# Reshaping a minibinder for an HTH HARE-type domain

The target is an HTH HARE-type domain-containing protein from Chloroflexota.

Target sequence: MAKGYKGQSCAEAIRECFHHCEQPLAYSEIMTKVKKEGSWKEITIWRHLMSTVVNLIPARYEWKTAKPFLFLRPDGQYELFNKSTHPKPVE

Starting binder: SKEIKKELKELLKLAKKLKKELKKKIKKGDIKGAKKLVKKLKKAIKKFLKKHKGFKGFDFVFSLSDEDIDEMTDSDMLAYLSIAVFNISMAYNQ

Predicted complex (target, then binder):
């Protein structure tokens, strides 16, 4: 698997988008930020991003994935999953 | 609004229909036909978003070009359609 410019995985680059960020991010904002961190093709980033979303159940059935850590909000934006404040995903 | 909800219902029906057709195309090995179904759904969602410019929730569709769709595996295509059905259903039930 290709690494980012700092040696990180694609999933790590996605997580890094949310390090000092207190706001949800749109898909396009995450994609833009991740493209700055490595030479991954857009479809590769899409696969990783969709598969890291806790409450996006269909992605788990279609791909093997790392442990998910994002939550898809009803307004279509993404944020870090928080067990204390987010509902548990229903399968 | 009532208009958006009605259009989301129709978009959801289309997405579900295209997902059933996609599974059949993949089973038959008709990969070109399968990719056309993915592109058809992308087009329908894009048309909906152009008509309702304040609406969010489907912007992952705009980031994948037709060339990206041509690179999709069977799993990618099934995921795309399943994710679309999931997201449209979520929006319709809000």
């Amino acid at each position: 698997m290709a690494k980012g410019y700092k040696g990180q995985s694609c999933a790590e680059a996605i997580r890094e988008c949310f390090h000092h960020c207190e706001q949800p991010l749109a898909y396009s904002e995450i994609m833009t930020k991740v493209k700055k961190e490595g030479s991954w093709k857009e479809i590769t980033i899409w696969r990783h991003l969709m598969s890291t979303v806790v409450n996006l159940i269909p992605a788990r059935y279609e791909w093997k994935t790392a442990k998910p850590f994002l939550f898809l909000r009803p307004d279509g934006q993404y944020e870090l999953f928080n067990k204390s404040t987010h509902p548990k995903p229903v399968e | 609004s009532k208009e958006i909800k009605k259009e989301l219902k129709e978009l959801l029906k289309l997405a579900k229909k295209l997902k059933k057709e996609l599974k059949k195309k993949i089973k038959k090995g008709d990969i070109k036909g399968a990719k056309k179904l993915v592109k058809k759904l992308k087009k329908a969602i894009k048309k909906f978003l152009k008509k309702h410019k304040g609406f969010k929730g489907f912007d992952f569709v705009f980031s994948l070009s037709d060339e990206d769709i041509d690179e999709m595996t069977d799993s990618d295509m099934l995921a795309y359609l399943s994710i679309a059905v999931f997201n449209i259903s979520m929006a319709y039930n809000q």

Every structure here comes from a model, and every effect on binding is predicted by scoring those structures rather than measured.

## 1. L64Y, E71D, Y80H, I83E

Binder Leu64 rests on target Glu42, Ile43 and Trp46, Glu71 pairs with target Lys41, Tyr80 meets target Trp46, and Ile83 lies against target Met50, Leu56 and Trp63. What do L64Y, E71D, Y80H and I83E do together?

Computed binding drops sharply, and the starting binder remains the working design. The model cannot place this variant reliably, so its contacts are unknown. Putting a charge against a hydrophobic patch at position 83 is one plausible cost.

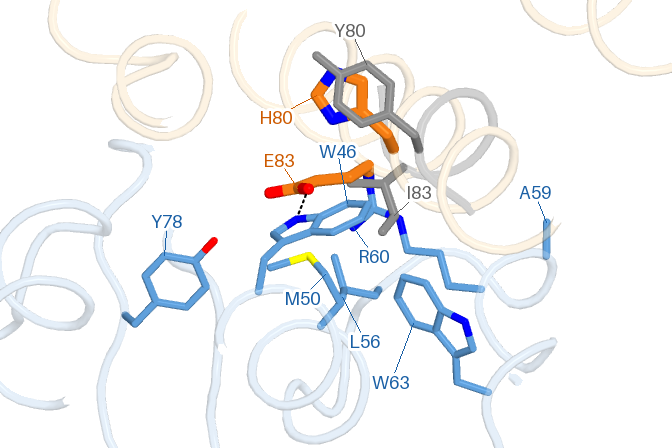
I83E and Y80H, with old side chains in gray, new ones in orange, and target residues including Trp46, Met50, Leu56 and Trp63 in blue. Each close-up shows one of several predicted models, with close polar atoms joined by dashes; only those that persist from model to model count as bonds in the text.

## 2. D76S, F86H

Binder Asp76 forms a salt bridge with target Arg47, hydrogen-bonds to Trp63 and touches Trp46, while binder Phe86 covers target Leu56 and Pro58. How does a variant with D76S and F86H compare?

It is expected to be a weaker binder and is dropped. His86 keeps both partners, but Ser76 only grazes the target. The missing salt bridge and a more polar ring at 86 may both contribute.

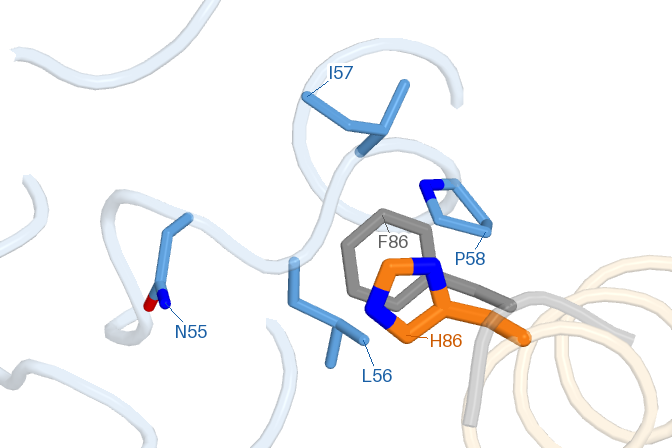
F86H beside target Asn55, Leu56, Ile57 and Pro58.

## 3. M72H, F86H

Met72, in a binder loop, leans on target Trp46, and Phe86 on target Leu56 and Pro58. What follows from M72H and F86H?

By the model, this variant is far less likely to bind, so neither change is kept. No dependable arrangement of the complex emerges. Both changes make a nonpolar contact more polar, which may be the problem.

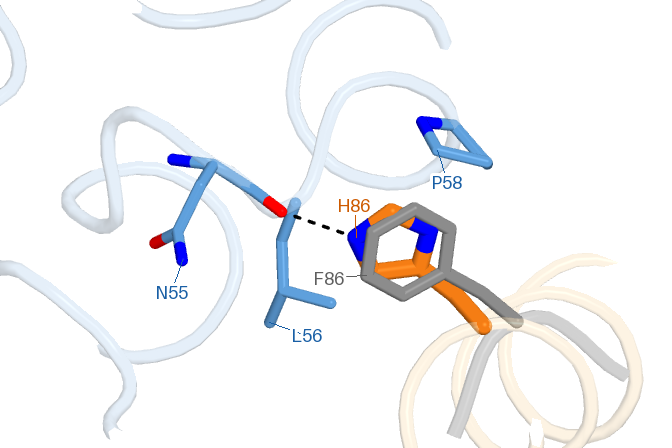
F86H with target Asn55, Leu56 and Pro58.

## 4. L64Y, L78D, Y80F, F86Y

Binder Leu64 and Tyr80 share target Trp46, Leu78 brushes target Glu62, and Phe86 sits on target Leu56 and Pro58. Where do L64Y, L78D, Y80F and F86Y lead?

The variant is far inferior by the score and is set aside. Phe80 holds target Trp46, and Tyr86 adds target Ile57 and a hydrogen bond to the Asn55 backbone. However, Tyr64 and Asp78 find no lasting partner, and binder Met72, Ile83 and Met90 each lose one. These losses probably outweigh the gains.

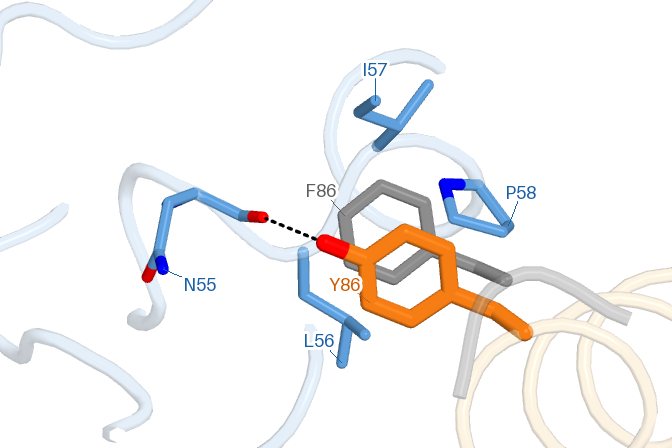
F86Y among target Asn55, Leu56, Ile57 and Pro58.

## 5. F60I, S63N, F86A, M90Q

Binder Phe60 touches target Tyr27, and Ser63 hydrogen-bonds to target Tyr27 and Glu42. Binder Phe86 covers target Leu56 and Pro58, and Met90 meets target Leu72 and Pro74. What is the effect of F60I, S63N, F86A and M90Q?

Computed binding goes down, leaving the working design unchanged. Ile60 and Asn63 scarcely reach the target, Ala86 has no stable contact, and Gln90 retains only target Pro74. Less hydrophobic surface is probably buried.

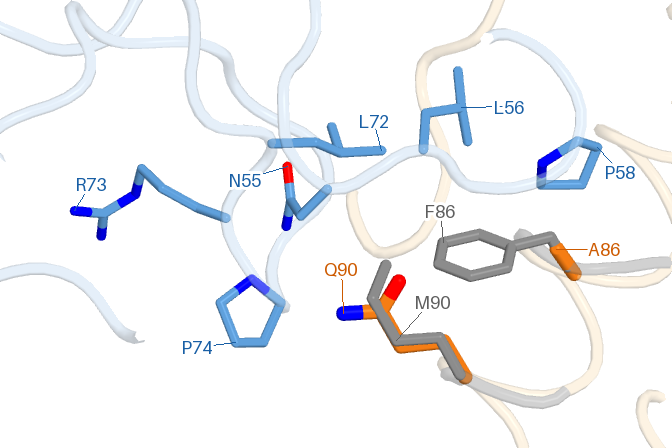
F86A and M90Q near target Leu56, Pro58, Leu72 and Pro74.

## 6. D59I, A79K, S82D, Q94E

Binder Asp59 lies on target Tyr27, Ala79 on target Glu62 and Trp63, Ser82 on target Pro58, and Gln94 on target Pro74. How do D59I, A79K, S82D and Q94E fare?

A weaker binder is predicted, and the changes are discarded. Asp82 stays on target Pro58, but Ile59 and Glu94 largely disengage. Lys79 turns to target Trp46, while binder Ile83, Phe86 and Met90 each lose a partner, suggesting that the longer side chain disturbs how their helix sits.

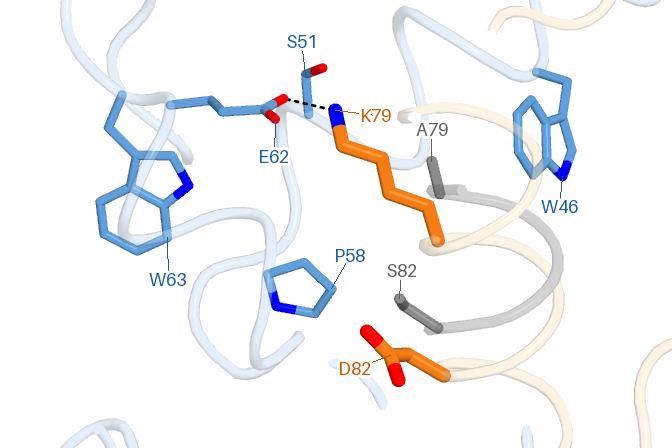
A79K and S82D with target Trp46, Pro58, Glu62 and Trp63.

## 7. L64R, I83V

Binder Leu64 contacts target Glu42, Ile43 and Trp46, and Ile83 contacts target Met50, Leu56 and Trp63. What happens with L64R and I83V?

Computed binding falls steeply, so the working design stands. Arg64 merely skims target Glu42 despite their opposite charges, and Val83 misses target Trp63. The salt bridge from binder Glu71 also disappears. Both changes plausibly thin out hydrophobic packing.

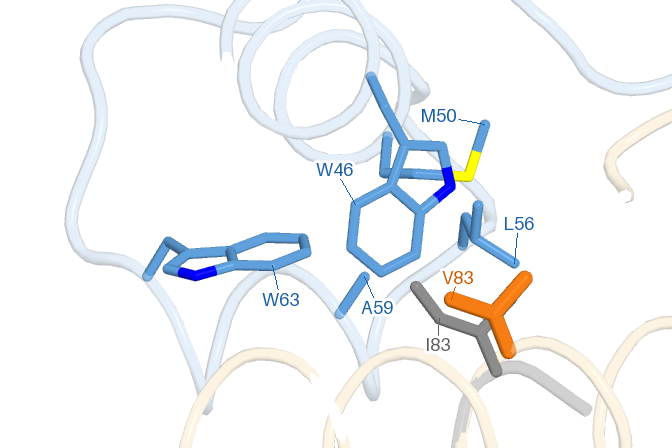
I83V facing target Trp46, Met50, Leu56 and Trp63.

## 8. E71W, Y80V, S82L, I83M

Binder Glu71 pairs with target Lys41, Tyr80 meets target Trp46, Ser82 meets target Pro58, and Ile83 spans target Met50, Leu56 and Trp63. How does the model judge E71W, Y80V, S82L and I83M?

It finds the variant much less likely to bind, and nothing carries forward. Val80 and Leu82 keep their partners, but Trp71 cannot form the salt bridge, and Met83 trades target Trp63 for Tyr78. The lost charge pair and altered side-chain shapes may both matter.

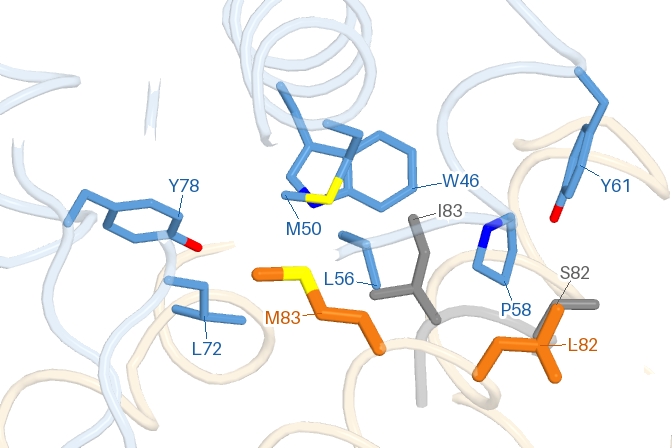
I83M and S82L near target Met50, Leu56, Pro58 and Tyr78.

## 9. F60N, Y80F

Binder Phe60 rests against target Tyr27, and Tyr80 against target Trp46. What comes of F60N and Y80F?

Computed binding goes up, and this variant becomes the working design. Phe80 stays on target Trp46. Asn60 hardly touches target Tyr27, but binder Asp59 now hydrogen-bonds to that residue's backbone, and binder Val61 reaches target Tyr27 and Met50. Removing the ring at 60 may let its helix settle closer, though losing the hydroxyl at 80 could also help.

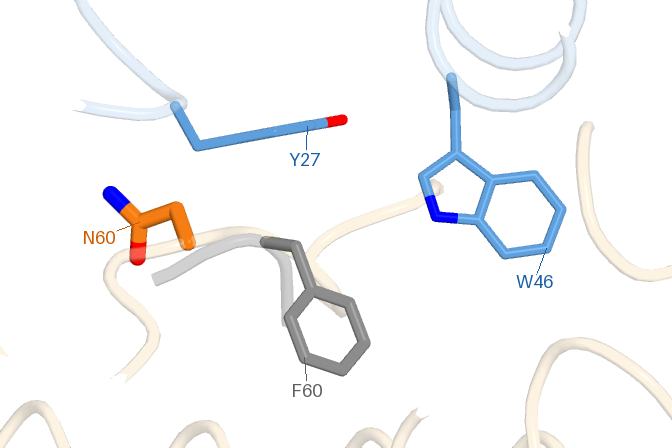
F60N with target Tyr27 and Trp46.

## 10. E71Q, A79I

Binder Glu71 makes a salt bridge to target Lys41, and Ala79 sits against target Glu62 and Trp63. Which way do E71Q and A79I move the prediction?

The variant is inferior by the score and is not kept. Gln71 makes only glancing contacts. Ile79 adds target Trp46, Pro58 and Ala59, yet binder Ile83 loses target Trp63. The added bulk may displace a neighbor while the neutral amide gives up a useful charge pair.

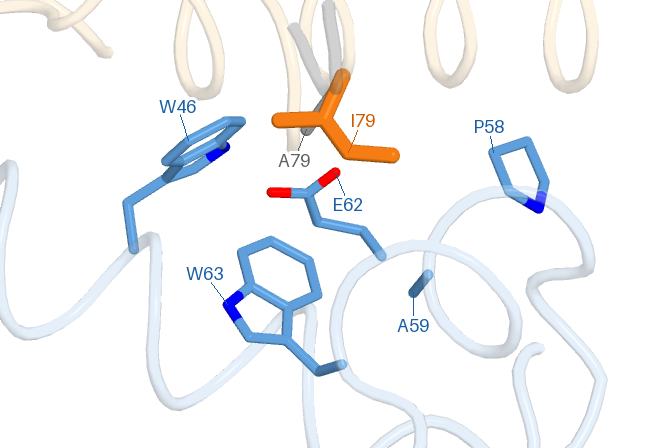
A79I among target Trp46, Pro58, Ala59, Glu62 and Trp63.

## 11. D59E, S63P, E71M, I83V

Binder Asp59 hydrogen-bonds to target Tyr27 and Ser28, Ser63 grazes target Glu42, Glu71 pairs with target Lys41, and Ile83 meets target Met50, Leu56 and Trp63. What do D59E, S63P, E71M and I83V produce?

The result is expected to be a much weaker binder and is dropped. Pro63 gains target Tyr27, but Glu59 disengages, Met71 touches target Lys41 without a charge pair, and Val83 loses target Trp63. Binder Val61 also loses its packing. The damage is probably cumulative.

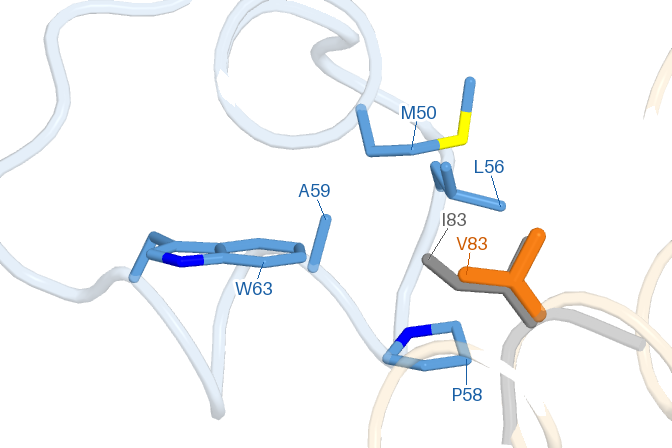
I83V beside target Met50, Leu56, Pro58 and Trp63.

## 12. D59I, V61L, A79L, S82N

Binder Asp59 bonds to target Tyr27 and Ser28, and Val61 engages target Tyr27, Trp46 and Met50. Binder Ala79 touches target Glu62 and Trp63, and Ser82 touches target Pro58. What about D59I, V61L, A79L and S82N?

Computed binding is far lower, so the working design holds. Ile59 and Leu61 mostly leave the target, while Asn82 keeps its partner. Leu79 adds target Trp46 and Pro58, but binder Ile83 again loses target Trp63. Crowding and lost hydrogen bonds are likely causes.

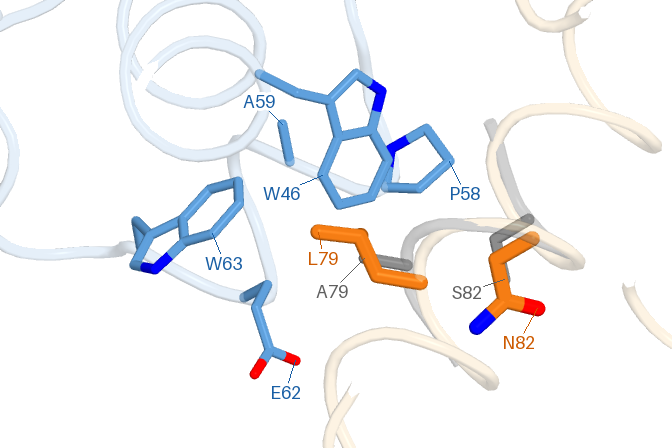
A79L and S82N near target Trp46, Pro58, Glu62 and Trp63.

## 13. I83T, Q94M

Binder Ile83 lies on target Met50, Leu56 and Trp63, while Gln94 touches target Pro74 and hydrogen-bonds to its backbone. How do I83T and Q94M perform?

Binding becomes less likely, by the model, and both changes are left behind. Thr83 keeps only target Leu56, and Met94 shifts to target Asp75 without the hydrogen bond. Threonine is probably too small and polar for this hydrophobic patch.

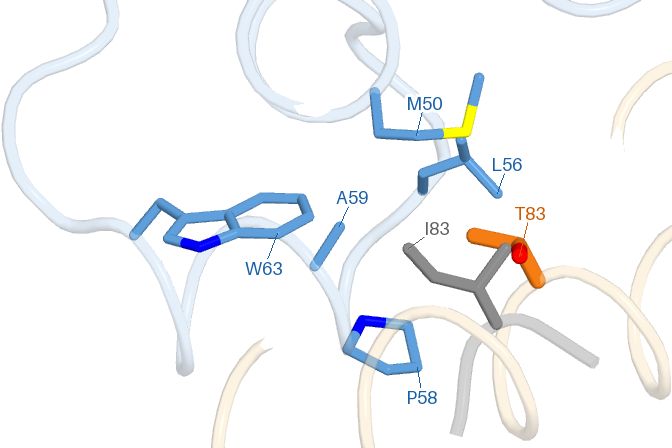
I83T with target Met50, Leu56 and Trp63.

## 14. K56D, L64N, I83V, F86M

Binder Lys56 brushes target Asp75 and Gly76, and Leu64 rests on target Glu42, Ile43 and Trp46. Binder Ile83 and Phe86 cover the patch around target Leu56. What results from K56D, L64N, I83V and F86M?

By the score, the variant is markedly inferior, and it goes no further. Asp56 and Met86 keep the old contacts, but Asn64 only skims target Ile43 and Trp46, and Val83 falls short of target Trp63. Reduced packing at 64 and 83 is again a likely explanation.

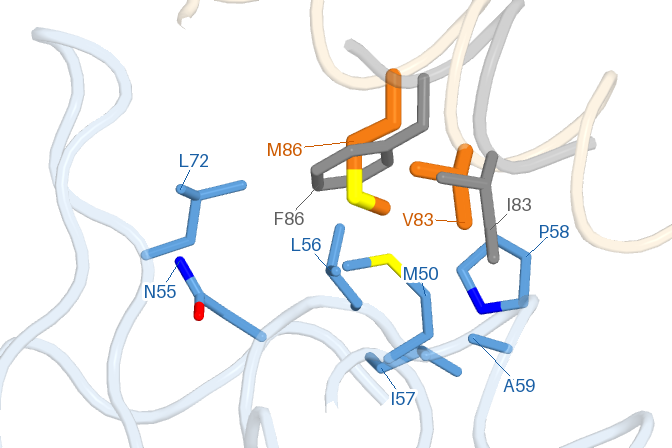
I83V and F86M near target Met50, Leu56, Ile57 and Pro58.

## 15. K56H, G57L, E71D, F86Y

Binder Lys56 and Gly57 scarcely reach target Asp75 and Gly76, Glu71 pairs with target Lys41, and Phe86 covers target Leu56 and Pro58. Where do K56H, G57L, E71D and F86Y take the design?

This variant is expected to be a stronger binder and becomes the working design. Binder His56 stays peripheral, and Asp71 preserves the salt bridge. Binder Leu57 settles on target Leu72 and Gly76, while Tyr86 adds target Ile57 and a hydrogen bond to the Asn55 backbone. Binder Asn60 gains contacts as Asp59 loses its hydrogen bonds. The new leucine and hydroxyl plausibly help, although neither is tested alone.

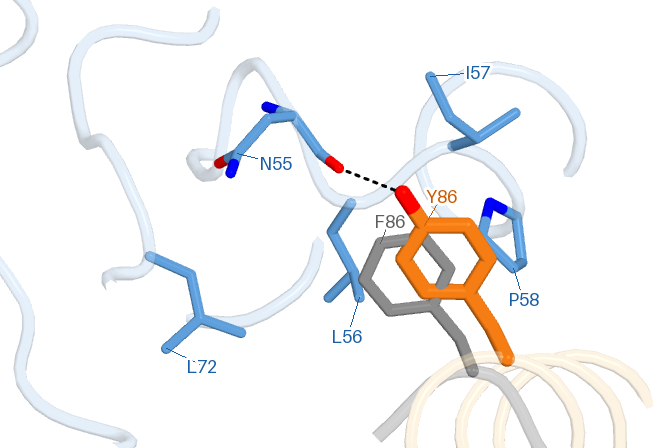
F86Y with target Asn55, Leu56, Ile57 and Pro58.

## 16. H56F, L57I, S63A, L64Y

Binder His56 grazes target Asp75 and Gly76, Leu57 meets target Leu72 and Gly76, Ser63 meets target Tyr27, and Leu64 spans target Glu42, Ile43 and Trp46. What do H56F, L57I, S63A and L64Y yield?

Computed binding declines, and the changes are not adopted. Phe56 reaches target Gly76 and Gln77, and Ala63 keeps its partner, but binder Ile57 loses target Leu72. Tyr64 hydrogen-bonds to target Trp46 while giving up Glu42 and Ile43. Leucine's shape may suit both 57 and 64 better.

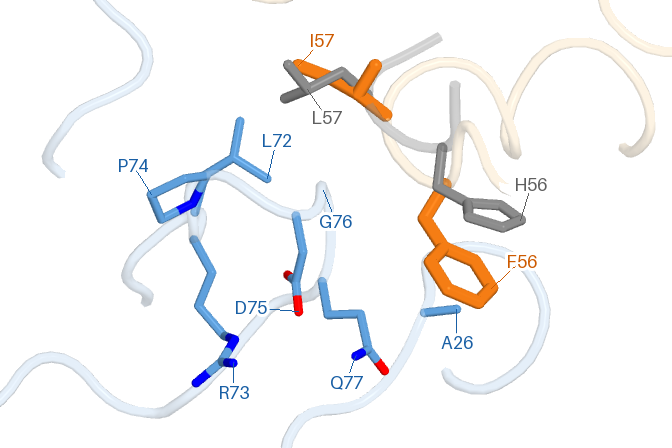
L57I and H56F beside target Leu72, Asp75, Gly76 and Gln77.

## 17. L57A, S75D, A79F, F80Y

Binder Leu57 sits on target Leu72 and Gly76, and Phe80 on target Trp46. Binder Ala79 contacts target Glu62 and Trp63, which binder Ser75 only brushes. How do L57A, S75D, A79F and F80Y turn out?

The model expects a weaker binder, so the working design is retained. Ala57 and Asp75 make little or no contact, while Tyr80 keeps its partner. Phe79 moves onto target Trp46, Met50, Ser51 and Ile57, and binder Ile83 loses target Leu56. Too little bulk at 57 and too much at 79 could explain this.

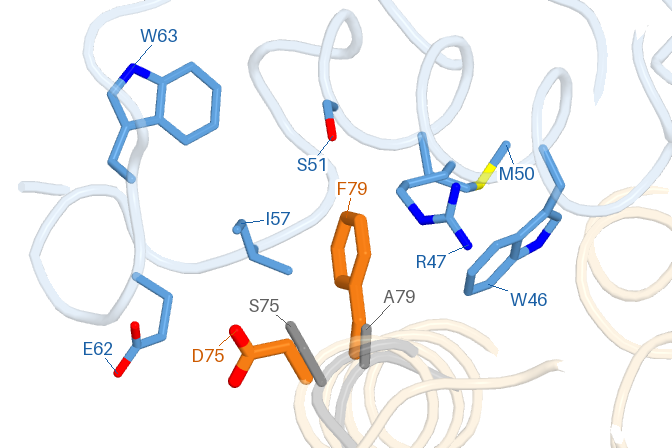
A79F and S75D near target Trp46, Met50, Glu62 and Trp63.

## 18. D59E, L78K, S82A, N87L

Binder Asp59 touches target Tyr27, and Ser82 touches target Pro58. Binder Leu78 just reaches target Glu62, and Asn87 grazes target Leu56 and Leu72. What follows from D59E, L78K, S82A and N87L?

The variant is superior by the score and becomes the working design. Binder Lys78 and Ser75 now lie against target Glu62, Ala82 keeps target Pro58, and Leu87 meets target Leu56, although Glu59 has no stable partner. Wider hydrophobic cover and a positive charge near a glutamate are plausible gains.

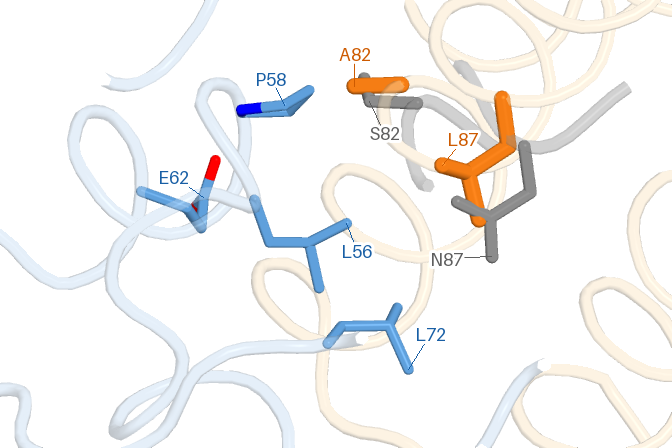
S82A and N87L with target Leu56, Pro58, Glu62 and Leu72.

## What this target wants

Variant 18 is the best overall and is expected to be a much stronger binder than the start. It carries K56H, G57L, D59E, F60N, E71D, L78K, Y80F, S82A, F86Y and N87L, and its interface is modelled with confidence.

Final binder: SKEIKKELKELLKLAKKLKKELKKKIKKGDIKGAKKLVKKLKKAIKKFLKKHKGFHLFENVFSLSDEDIDDMTDSDMKAFLAIAVYLISMAYNQ

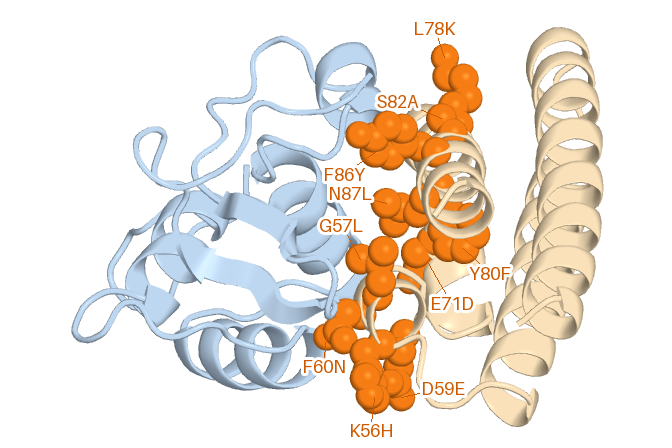
The final complex, with the target in pale blue, the binder in pale orange, and side chains that differ from the start as orange spheres.

Every variant combines changes, so preferences at single positions are inferences. The predictions favor a binder helix with a hydrophobic face: Phe80 on target Trp46, Ile83 on target Met50, Leu56 and Pro58, and Leu87 on target Leu56, with small alanines at 79 and 82. Binder Tyr86 covers the same target loop and hydrogen-bonds to the backbones of target Asn55 and Val90.

Elsewhere, they favor binder Leu64 on target Trp46, Val61 on target Met50, Leu57 on target Leu72 and Gly76, and a compact, polar Asn60 beside target Tyr27. Complementary charges complete the interface, with binder Asp71 at target Lys41, Asp76 at target Arg47, and Lys78 near target Glu62.

The predictions argue against replacing binder Leu64 or Ile83, enlarging Ala79, removing the acids at 71 and 76, or putting histidine or a non-aromatic residue at 86. Every variant that does one of these has lower computed binding, even when the new side chain touches more of the target.